User: The target is the copper chaperone PCu(A)C from Hyphomonadaceae: MLRSILLASLTLGLVACGGPSSEPTDTASDATVTPGAAFEVTGAFVRPPQNGRPNTAAYFTITSHIDSDASIVGVSTDGSETAELHTHAMSDGMMRMRQVQSVDLPAGGSMDFQPLGHHVMMFRVSDETVEGSSVTITLDIFHDDETEQVTFEAPVQLQN

The starting binder is a nanobody, numbered sequentially along its chain: EVQLVESGGGLVQPGGSLRLSCAASGFTFSDRAMYWVRQAPGKGLEWVATITSKETNTYYVDSVKGRFTISRDNAKKSLYLQMNSLRAEDTAVYYCARDEGEDIVVLDGDQKLDYRGQGTLVTVSS

Backbone model:
Amino acid sequence: MLRSILLASLTLGLVACGGPSSEPTDTASDATVTPGAAFEVTGAFVRPPQNGRPNTAAYFTITSHIDSDASIVGVSTDGSETAELHTHAMSDGMMRMRQVQSVDLPAGGSMDFQPLGHHVMMFRVSDETVEGSSVTITLDIFHDDETEQVTFEAPVQLQN
Amino acid sequence: EVQLVESGGGLVQPGGSLRLSCAASGFTFSDRAMYWVRQAPGKGLEWVATITSKETNTYYVDSVKGRFTISRDNAKKSLYLQMNSLRAEDTAVYYCARDEGEDIVVLDGDQKLDYRGQGTLVTVSS
Repeated sequence: MLRSILLASLTLGLVACGGPSSEPTDTASDATVTPGAAFEVTGAFVRPPQNGRPNTAAYFTITSHIDSDASIVGVSTDGSETAELHTHAMSDGMMRMRQVQSVDLPAGGSMDFQPLGHHVMMFRVSDETVEGSSVTITLDIFHDDETEQVTFEAPVQLQN
Repeated sequence: EVQLVESGGGLVQPGGSLRLSCAASGFTFSDRAMYWVRQAPGKGLEWVATITSKETNTYYVDSVKGRFTISRDNAKKSLYLQMNSLRAEDTAVYYCARDEGEDIVVLDGDQKLDYRGQGTLVTVSS
């Protein structure tokens, strides 16, 4: 006869909460996004001002890890007096630059801020915004009836 | 005289591939950013892709990202567009263009493109 005493007792259901769904929860990009990863910015850089001009631009990729659509509705930086959201659009053989009020960022999507596309214009750049330096950029992102700020560093360099 | 001569267009089924070429002459090709633009039937010009003079950066309109690849060979004065996974909406006359001004994308203003070839027709149809 065996002593195979089962260890039965401890299953007191307290674990009913829980944890135990032992299935991999890394099913891609479910509805739960870690708080530190709601929006991810990669490849950020600011071009050095050209030929003594007082303005420049910032570029980056932003990825949404949330389930709802978002809009980028504002931008600020310590690298210049003002910053604006801009885009280019082709008309009559011209790539025309203009300010936009917002940039859509669909749920789970990515948006490239790139030359000839959406970009951050920086007006009256600071004397400290030179190649080899870095600036801080803050985006105002509206989603779920609230505005969240996303802050990142962008090195000043000719390209990423 | 500046010349831009496009080739490589044709009829292809959806999901197919084509490689466009542009032969450039009459200017210092290696000093200029180069562009592909297209015009669908009855539509205006659309920017497709850009490559800088030193081949270090490429940019694409959202509708072609991941499907098209712009490249250049400065020694051969040639610009290329590899088009994969073609769709009906890619049907257009494709033109190569050069930057009329500086190599870099204009940061704080409008940018005028110089396109002058006859273009090459791409038709995506089953």

Expert: All structures and changes in binding here are predictions, not measurements.

User: What happens on changing binder glycine 109 to histidine?

Expert: Gly109, in the CDR3 loop, hydrogen-bonds through its backbone to target His88. Predicted affinity stays about the same. Histidine keeps that bond and adds one to target Arg53, while binder Asp110 loses contact with target Met94, so gain and loss may cancel. The parent sequence, the best so far, stays as it is.

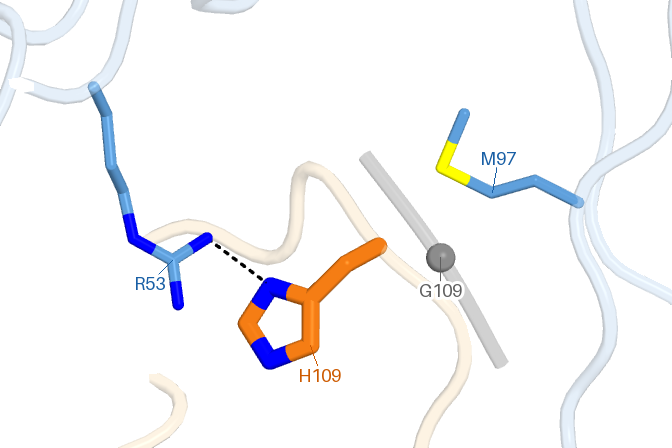
Glycine 109 to histidine, with the old residue gray, the new one orange, and target Arg53 and Met97 blue. Only one of the repeated predictions is pictured each time, with dashes for its possible hydrogen bonds; the description keeps to bonds found in a majority of the models.

User: What about isoleucine 104 to aspartate with valine 106 to aspartate?

Expert: Neither original CDR3 residue has a lasting contact with the target. The modelled interface improves greatly, and this mutant becomes the parent sequence. Asp106 forms salt bridges with target Arg47 and Arg53, while Asp104 finds no steady partner. Negative charge probably suits these arginines, though neither replacement is tested alone.

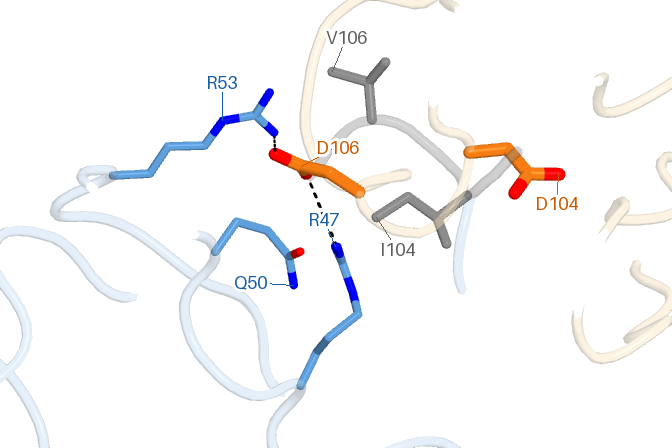
Isoleucine 104 and valine 106, each to aspartate, with target Arg47, Gln50 and Arg53.

User: And glutamate 55 to arginine with aspartate 108 to isoleucine?

Expert: Glu55, in CDR2, grazes target Leu158 and Gln159. Asp108, in CDR3, pairs with target Arg47 and rests against Ala57 and Met121. Predicted affinity increases, and both replacements are carried forward. Arg55 lies against target Leu158, and Ile108 against Thr56, Ala57 and Met121. Added nonpolar contact may outweigh the salt bridges to Arg47 lost from binder positions 106 and 108.

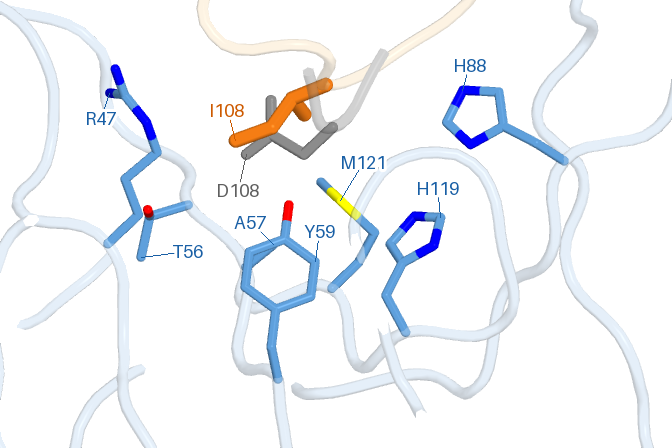
Aspartate 108 to isoleucine, with target Arg47, Thr56, Ala57 and Met121.

User: What if asparagine 57 to lysine accompanies isoleucine 108 to aspartate?

Expert: Asn57, in CDR2, brushes target Gln159 and Asn160, and Ile108 has the contacts just described. The modelled interaction is essentially unchanged, so neither is kept. Lys57 meets Gln159 and bonds to the Asn160 backbone, while binder Asp108 and Asp106 regain salt bridges to target Arg47. These gains may offset the missing isoleucine.

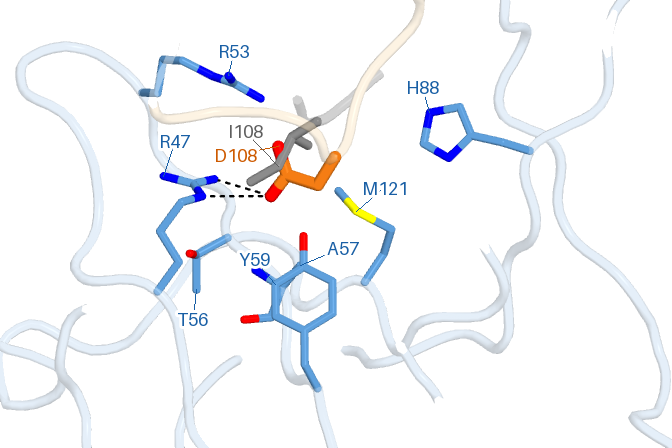
Isoleucine 108 to aspartate, with target Arg47, Ala57 and Met121.

User: How does arginine 55 to threonine fare with leucine 113 to asparagine?

Expert: Arg55 leans on target Leu158, while Leu113, in CDR3, lightly touches target Met90, Gly93 and Met95. The pair is predicted to weaken binding greatly. The mutant cannot be placed reliably on the target, so there are no contacts to explain why.

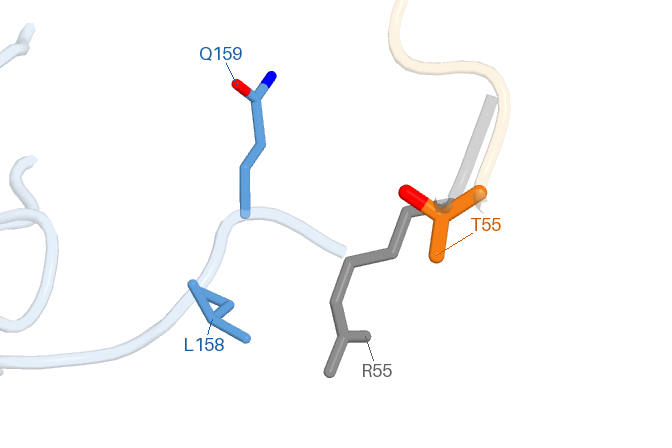
Arginine 55 to threonine, overlaid on the parent's pose, with target Leu158 and Gln159.

User: What does glycine 109 to alanine do?

Expert: Gly109 makes its backbone bond to target His88. The modelled interface deteriorates. That bond survives, but binder Tyr59 loses contact with target Gln159, and binder Asp106 no longer rests on target Arg47. The loop may shift, though size alone is no explanation, since histidine is tolerated in the starting sequence.

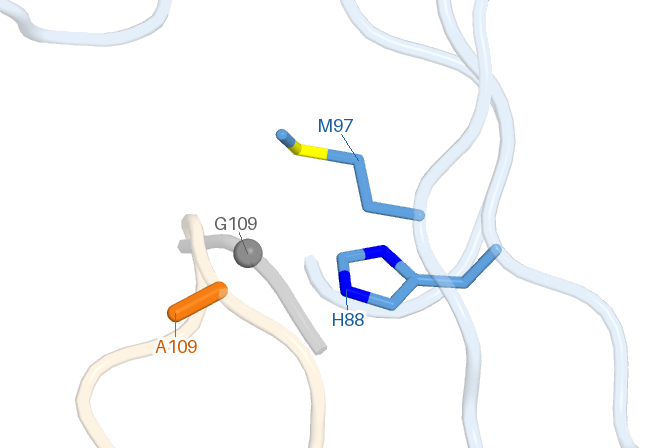
Glycine 109 to alanine, with target His88 and Met97.

User: And aspartate 106 to tyrosine with leucine 107 to aspartate?

Expert: Asp106 touches target Arg47 and pairs with Arg53, while Leu107 covers target Pro115 and Leu116. Predicted affinity decreases. Tyr106 reaches target Arg47, Pro115 and Leu158, but Asp107 only skims the arginines. Losing the leucine's hydrophobic contact, the salt bridge or both is the likely cost.

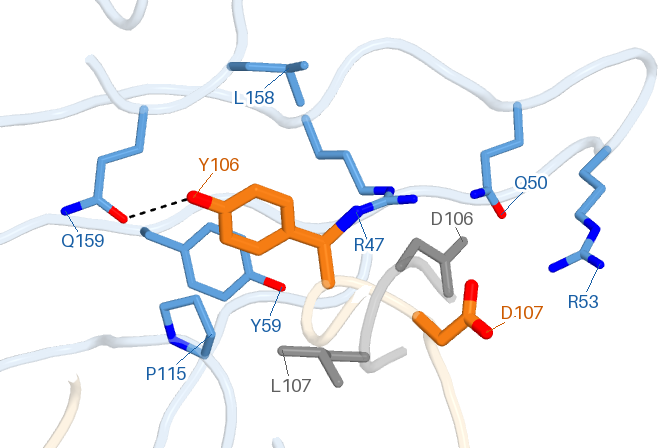
Aspartate 106 to tyrosine and leucine 107 to aspartate, with target Arg47, Arg53, Pro115 and Leu158.

User: What about aspartate 106 to tryptophan with lysine 112 to methionine?

Expert: Asp106 engages the two target arginines, and Lys112, in CDR3, lies along target Met94. The modelled interaction gets much weaker. No dependable bound arrangement emerges. A bulky ring may fit poorly by the arginines, but either replacement could be responsible.

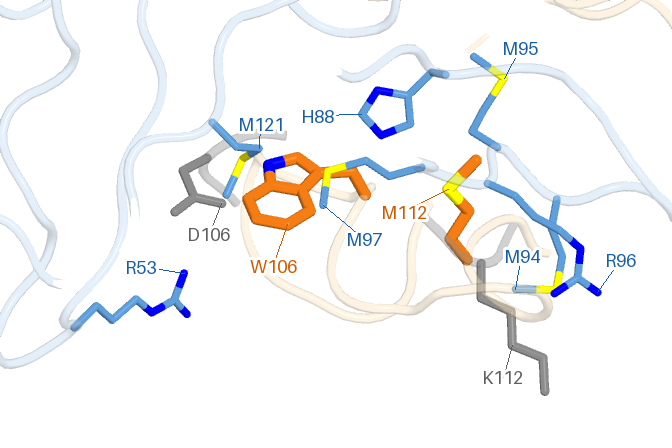
Aspartate 106 to tryptophan and lysine 112 to methionine, overlaid on the parent's pose, with target Arg53 and Met94.

User: What follows from threonine 50 to tyrosine with glutamine 111 to serine?

Expert: Thr50, in CDR2, touches target Leu116. Gln111, in CDR3, lies against target Met95, and their backbones hydrogen-bond. Predicted affinity decreases sharply. Tyr50 still meets Leu116, while Ser111 keeps only the backbone bond. Crowding by the tyrosine, lost contact with Met95 or both may contribute.

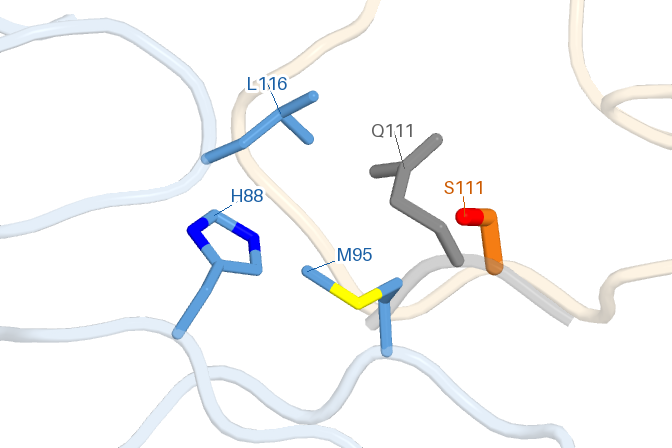
Glutamine 111 to serine, with target His88, Met95 and Leu116.

User: And glycine 109 to isoleucine?

Expert: The glycine's contact is again its backbone bond to target His88. The modelled interface deteriorates severely. The bond persists, and the small contact changes elsewhere do not explain the drop. Isoleucine branches close to the backbone and may resist a loop shape that glycine adopts easily.

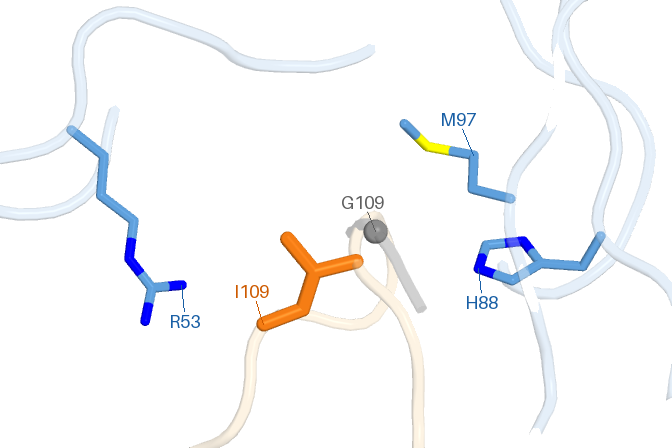
Glycine 109 to isoleucine, with target Arg53, His88 and Met97.

User: How about isoleucine 108 to leucine with tyrosine 115 to glutamate?

Expert: Ile108 sits against target Thr56, Ala57 and Met121. Tyr115, in CDR3, touches target Gly93 and bonds to its backbone. Predicted binding holds about level, and the parent sequence stands. Leu108 retains the Thr56 and Met121 contacts, while Glu115 has no stable partner. This suggests that leucine is an adequate substitute and the tyrosine's contacts are dispensable.

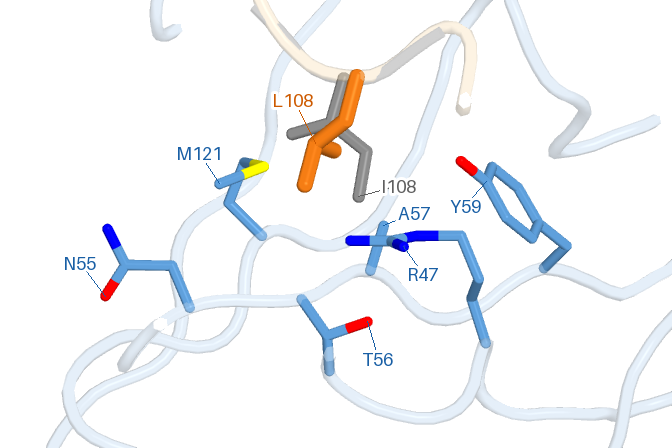
Isoleucine 108 to leucine, with target Thr56, Ala57 and Met121.

User: What does valine 105 to aspartate do?

Expert: Val105, in CDR3, makes no consistent target contact. This replacement is predicted to strengthen binding and joins the parent sequence. The Asp105 backbone bonds to target Arg47, and binder Asp104 gains a salt bridge with target Arg53. The extra negative charge plausibly helps settle the loop against this basic patch.

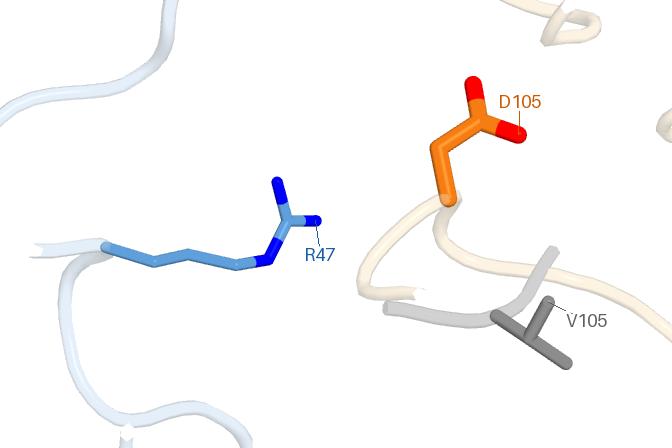
Valine 105 to aspartate, with target Arg47.

User: And leucine 107 to isoleucine with isoleucine 108 to phenylalanine?

Expert: Leu107 covers target Pro115 and Leu116, and Ile108 meets target Thr56, Ala57 and Met121. The modelled interaction gets far weaker. Ile107 keeps the same partners, but Phe108 moves to target Arg47, Tyr59 and Pro115, and binder aspartates 104 to 106 each lose an arginine contact. The ring may be too large for the isoleucine's site.

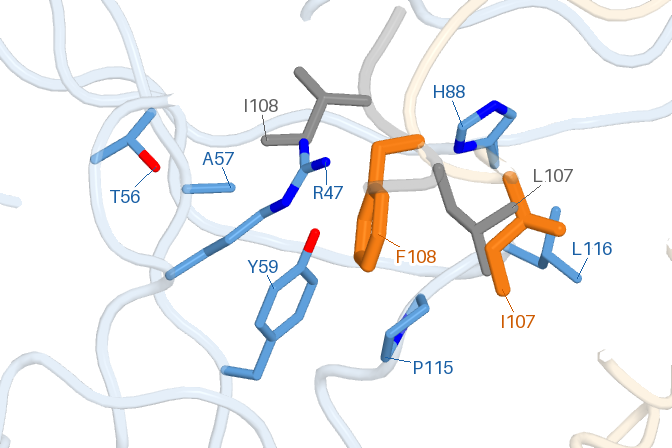
Leucine 107 to isoleucine and isoleucine 108 to phenylalanine, with target Arg47, Tyr59, Pro115 and Leu116.

User: What about glycine 109 to isoleucine with tyrosine 115 to glycine?

Expert: Gly109 bonds to target His88, and Tyr115 to target Gly93. Predicted affinity decreases steeply. The mutant's position on the target is uncertain. Ile109 alone is very unfavorable in the previous parent sequence, so it may suffice to explain this.

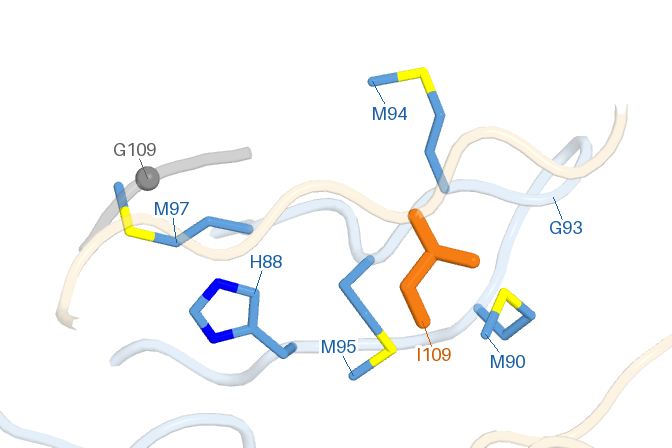
Glycine 109 to isoleucine, overlaid on the parent's pose, with target His88, Met95 and Met97.

User: How does aspartate 110 to phenylalanine fare?

Expert: Asp110, in CDR3, rests against target Arg96 and hydrogen-bonds to the Met97 backbone. The modelled interface deteriorates greatly. Phe110 still touches Arg96, but its ring cannot make that bond, and binder Asp104, Asp106 and Tyr115 also lose contacts. The aspartate probably anchors the loop.

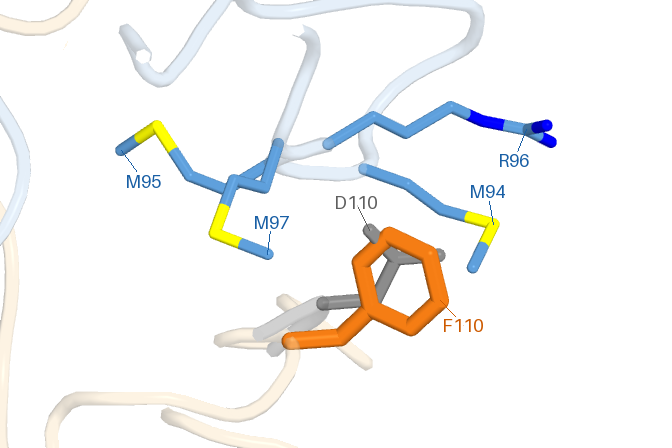
Aspartate 110 to phenylalanine, with target Arg96 and Met97.

User: And aspartate 106 to asparagine with glutamine 111 to asparagine?

Expert: Asp106 engages target Arg47 and Arg53, and Gln111 lies on target Met95. Predicted affinity hardly moves, and neither is adopted. Asn106 trades the Arg53 salt bridge for a hydrogen bond to target Gln50, while Asn111 keeps only the backbone bond. New bonds from CDR2 to target Gln159 and Asn160 may compensate.

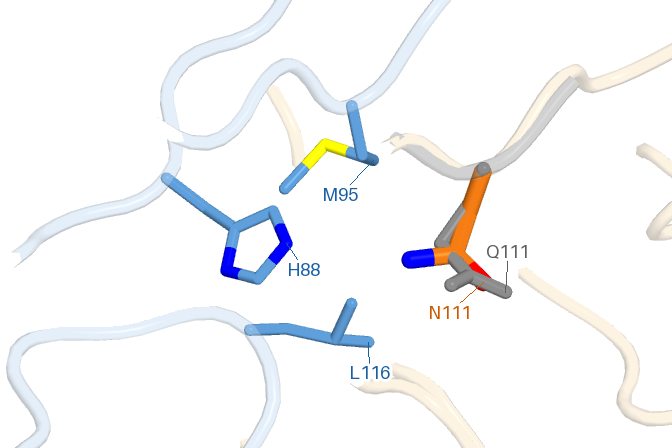
Glutamine 111 to asparagine, with target His88, Met95 and Leu116.

User: What happens with glutamate 102 to aspartate?

Expert: Glu102, in CDR3, has no regular target partner. The modelled interaction is about as strong as before, so the parent sequence stays. Asp102 pairs with target Arg53, but binder Asp105 loses its bond to target Arg47, perhaps an even exchange.

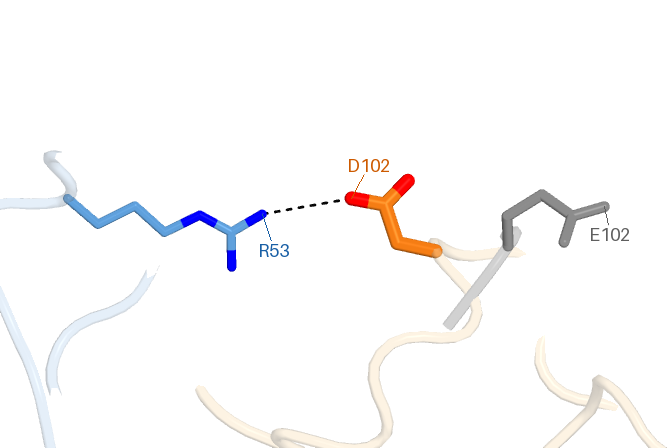
Glutamate 102 to aspartate, with target Arg53.

User: What about isoleucine 108 to aspartate with glutamine 111 to leucine?

Expert: Ile108 contacts target Thr56, Ala57 and Met121, and Gln111 contacts target Met95. Together the replacements are predicted to weaken binding. Asp108 forms a salt bridge with target Arg47 and Leu111 keeps the backbone bond, but both positions lose their side-chain packing, which may be the cost.

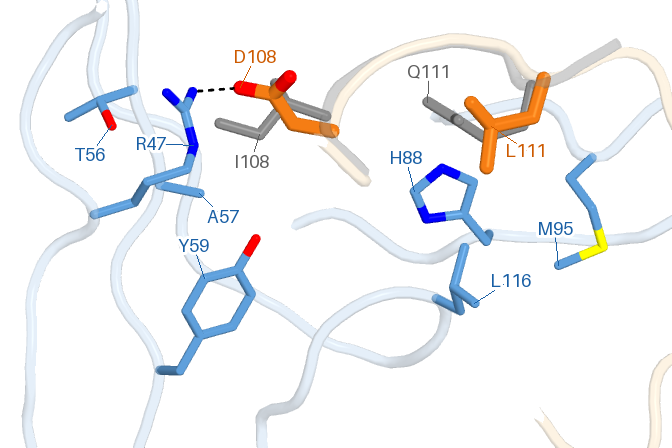
Isoleucine 108 to aspartate and glutamine 111 to leucine, with target Arg47, Thr56, Ala57 and Met95.

User: Which design is best overall?

Expert: It carries Arg55, Asp104, Asp105, Asp106 and Ile108, and has a confidently modelled interface with far stronger predicted binding than the start: EVQLVESGGGLVQPGGSLRLSCAASGFTFSDRAMYWVRQAPGKGLEWVATITSKRTNTYYVDSVKGRFTISRDNAKKSLYLQMNSLRAEDTAVYYCARDEGEDDDDLIGDQKLDYRGQGTLVTVSS

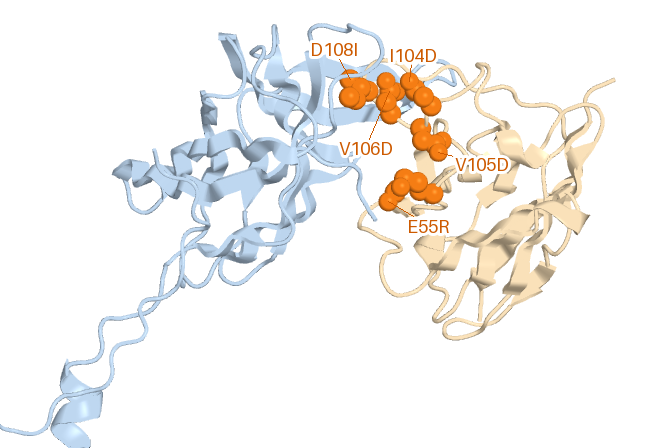
The whole complex, with the target pale blue, the binder pale orange and side chains that differ from the start as orange spheres.

User: What does this target want from a binder?

Expert: The predictions favor a CDR3 with an acidic stretch at 104 to 106 facing target Arg47 and Arg53, followed by medium-sized aliphatic residues: leucine at 107 for target Pro115 and Leu116, and isoleucine or leucine at 108 for target Thr56 and Met121. Asn106 and Asp108 can each break even alongside another replacement.

They also favor binder Gly109 beside target His88, Asp110 bonding to the target Met97 backbone, and Gln111 pairing with target Met95. Outside CDR3, binder Val37, Leu45, Trp47 and Thr50 cover target Met90, Met95 and Leu116, while binder Arg55 meets target Leu158 and binder Lys65 pairs with target Asp112, though none is tested alone.

The predictions disfavor alanine and especially isoleucine at binder position 109, and phenylalanine at 110. On the less direct evidence of paired replacements, they also argue against aromatic rings at 50, 106 and 108, and aspartate at 107.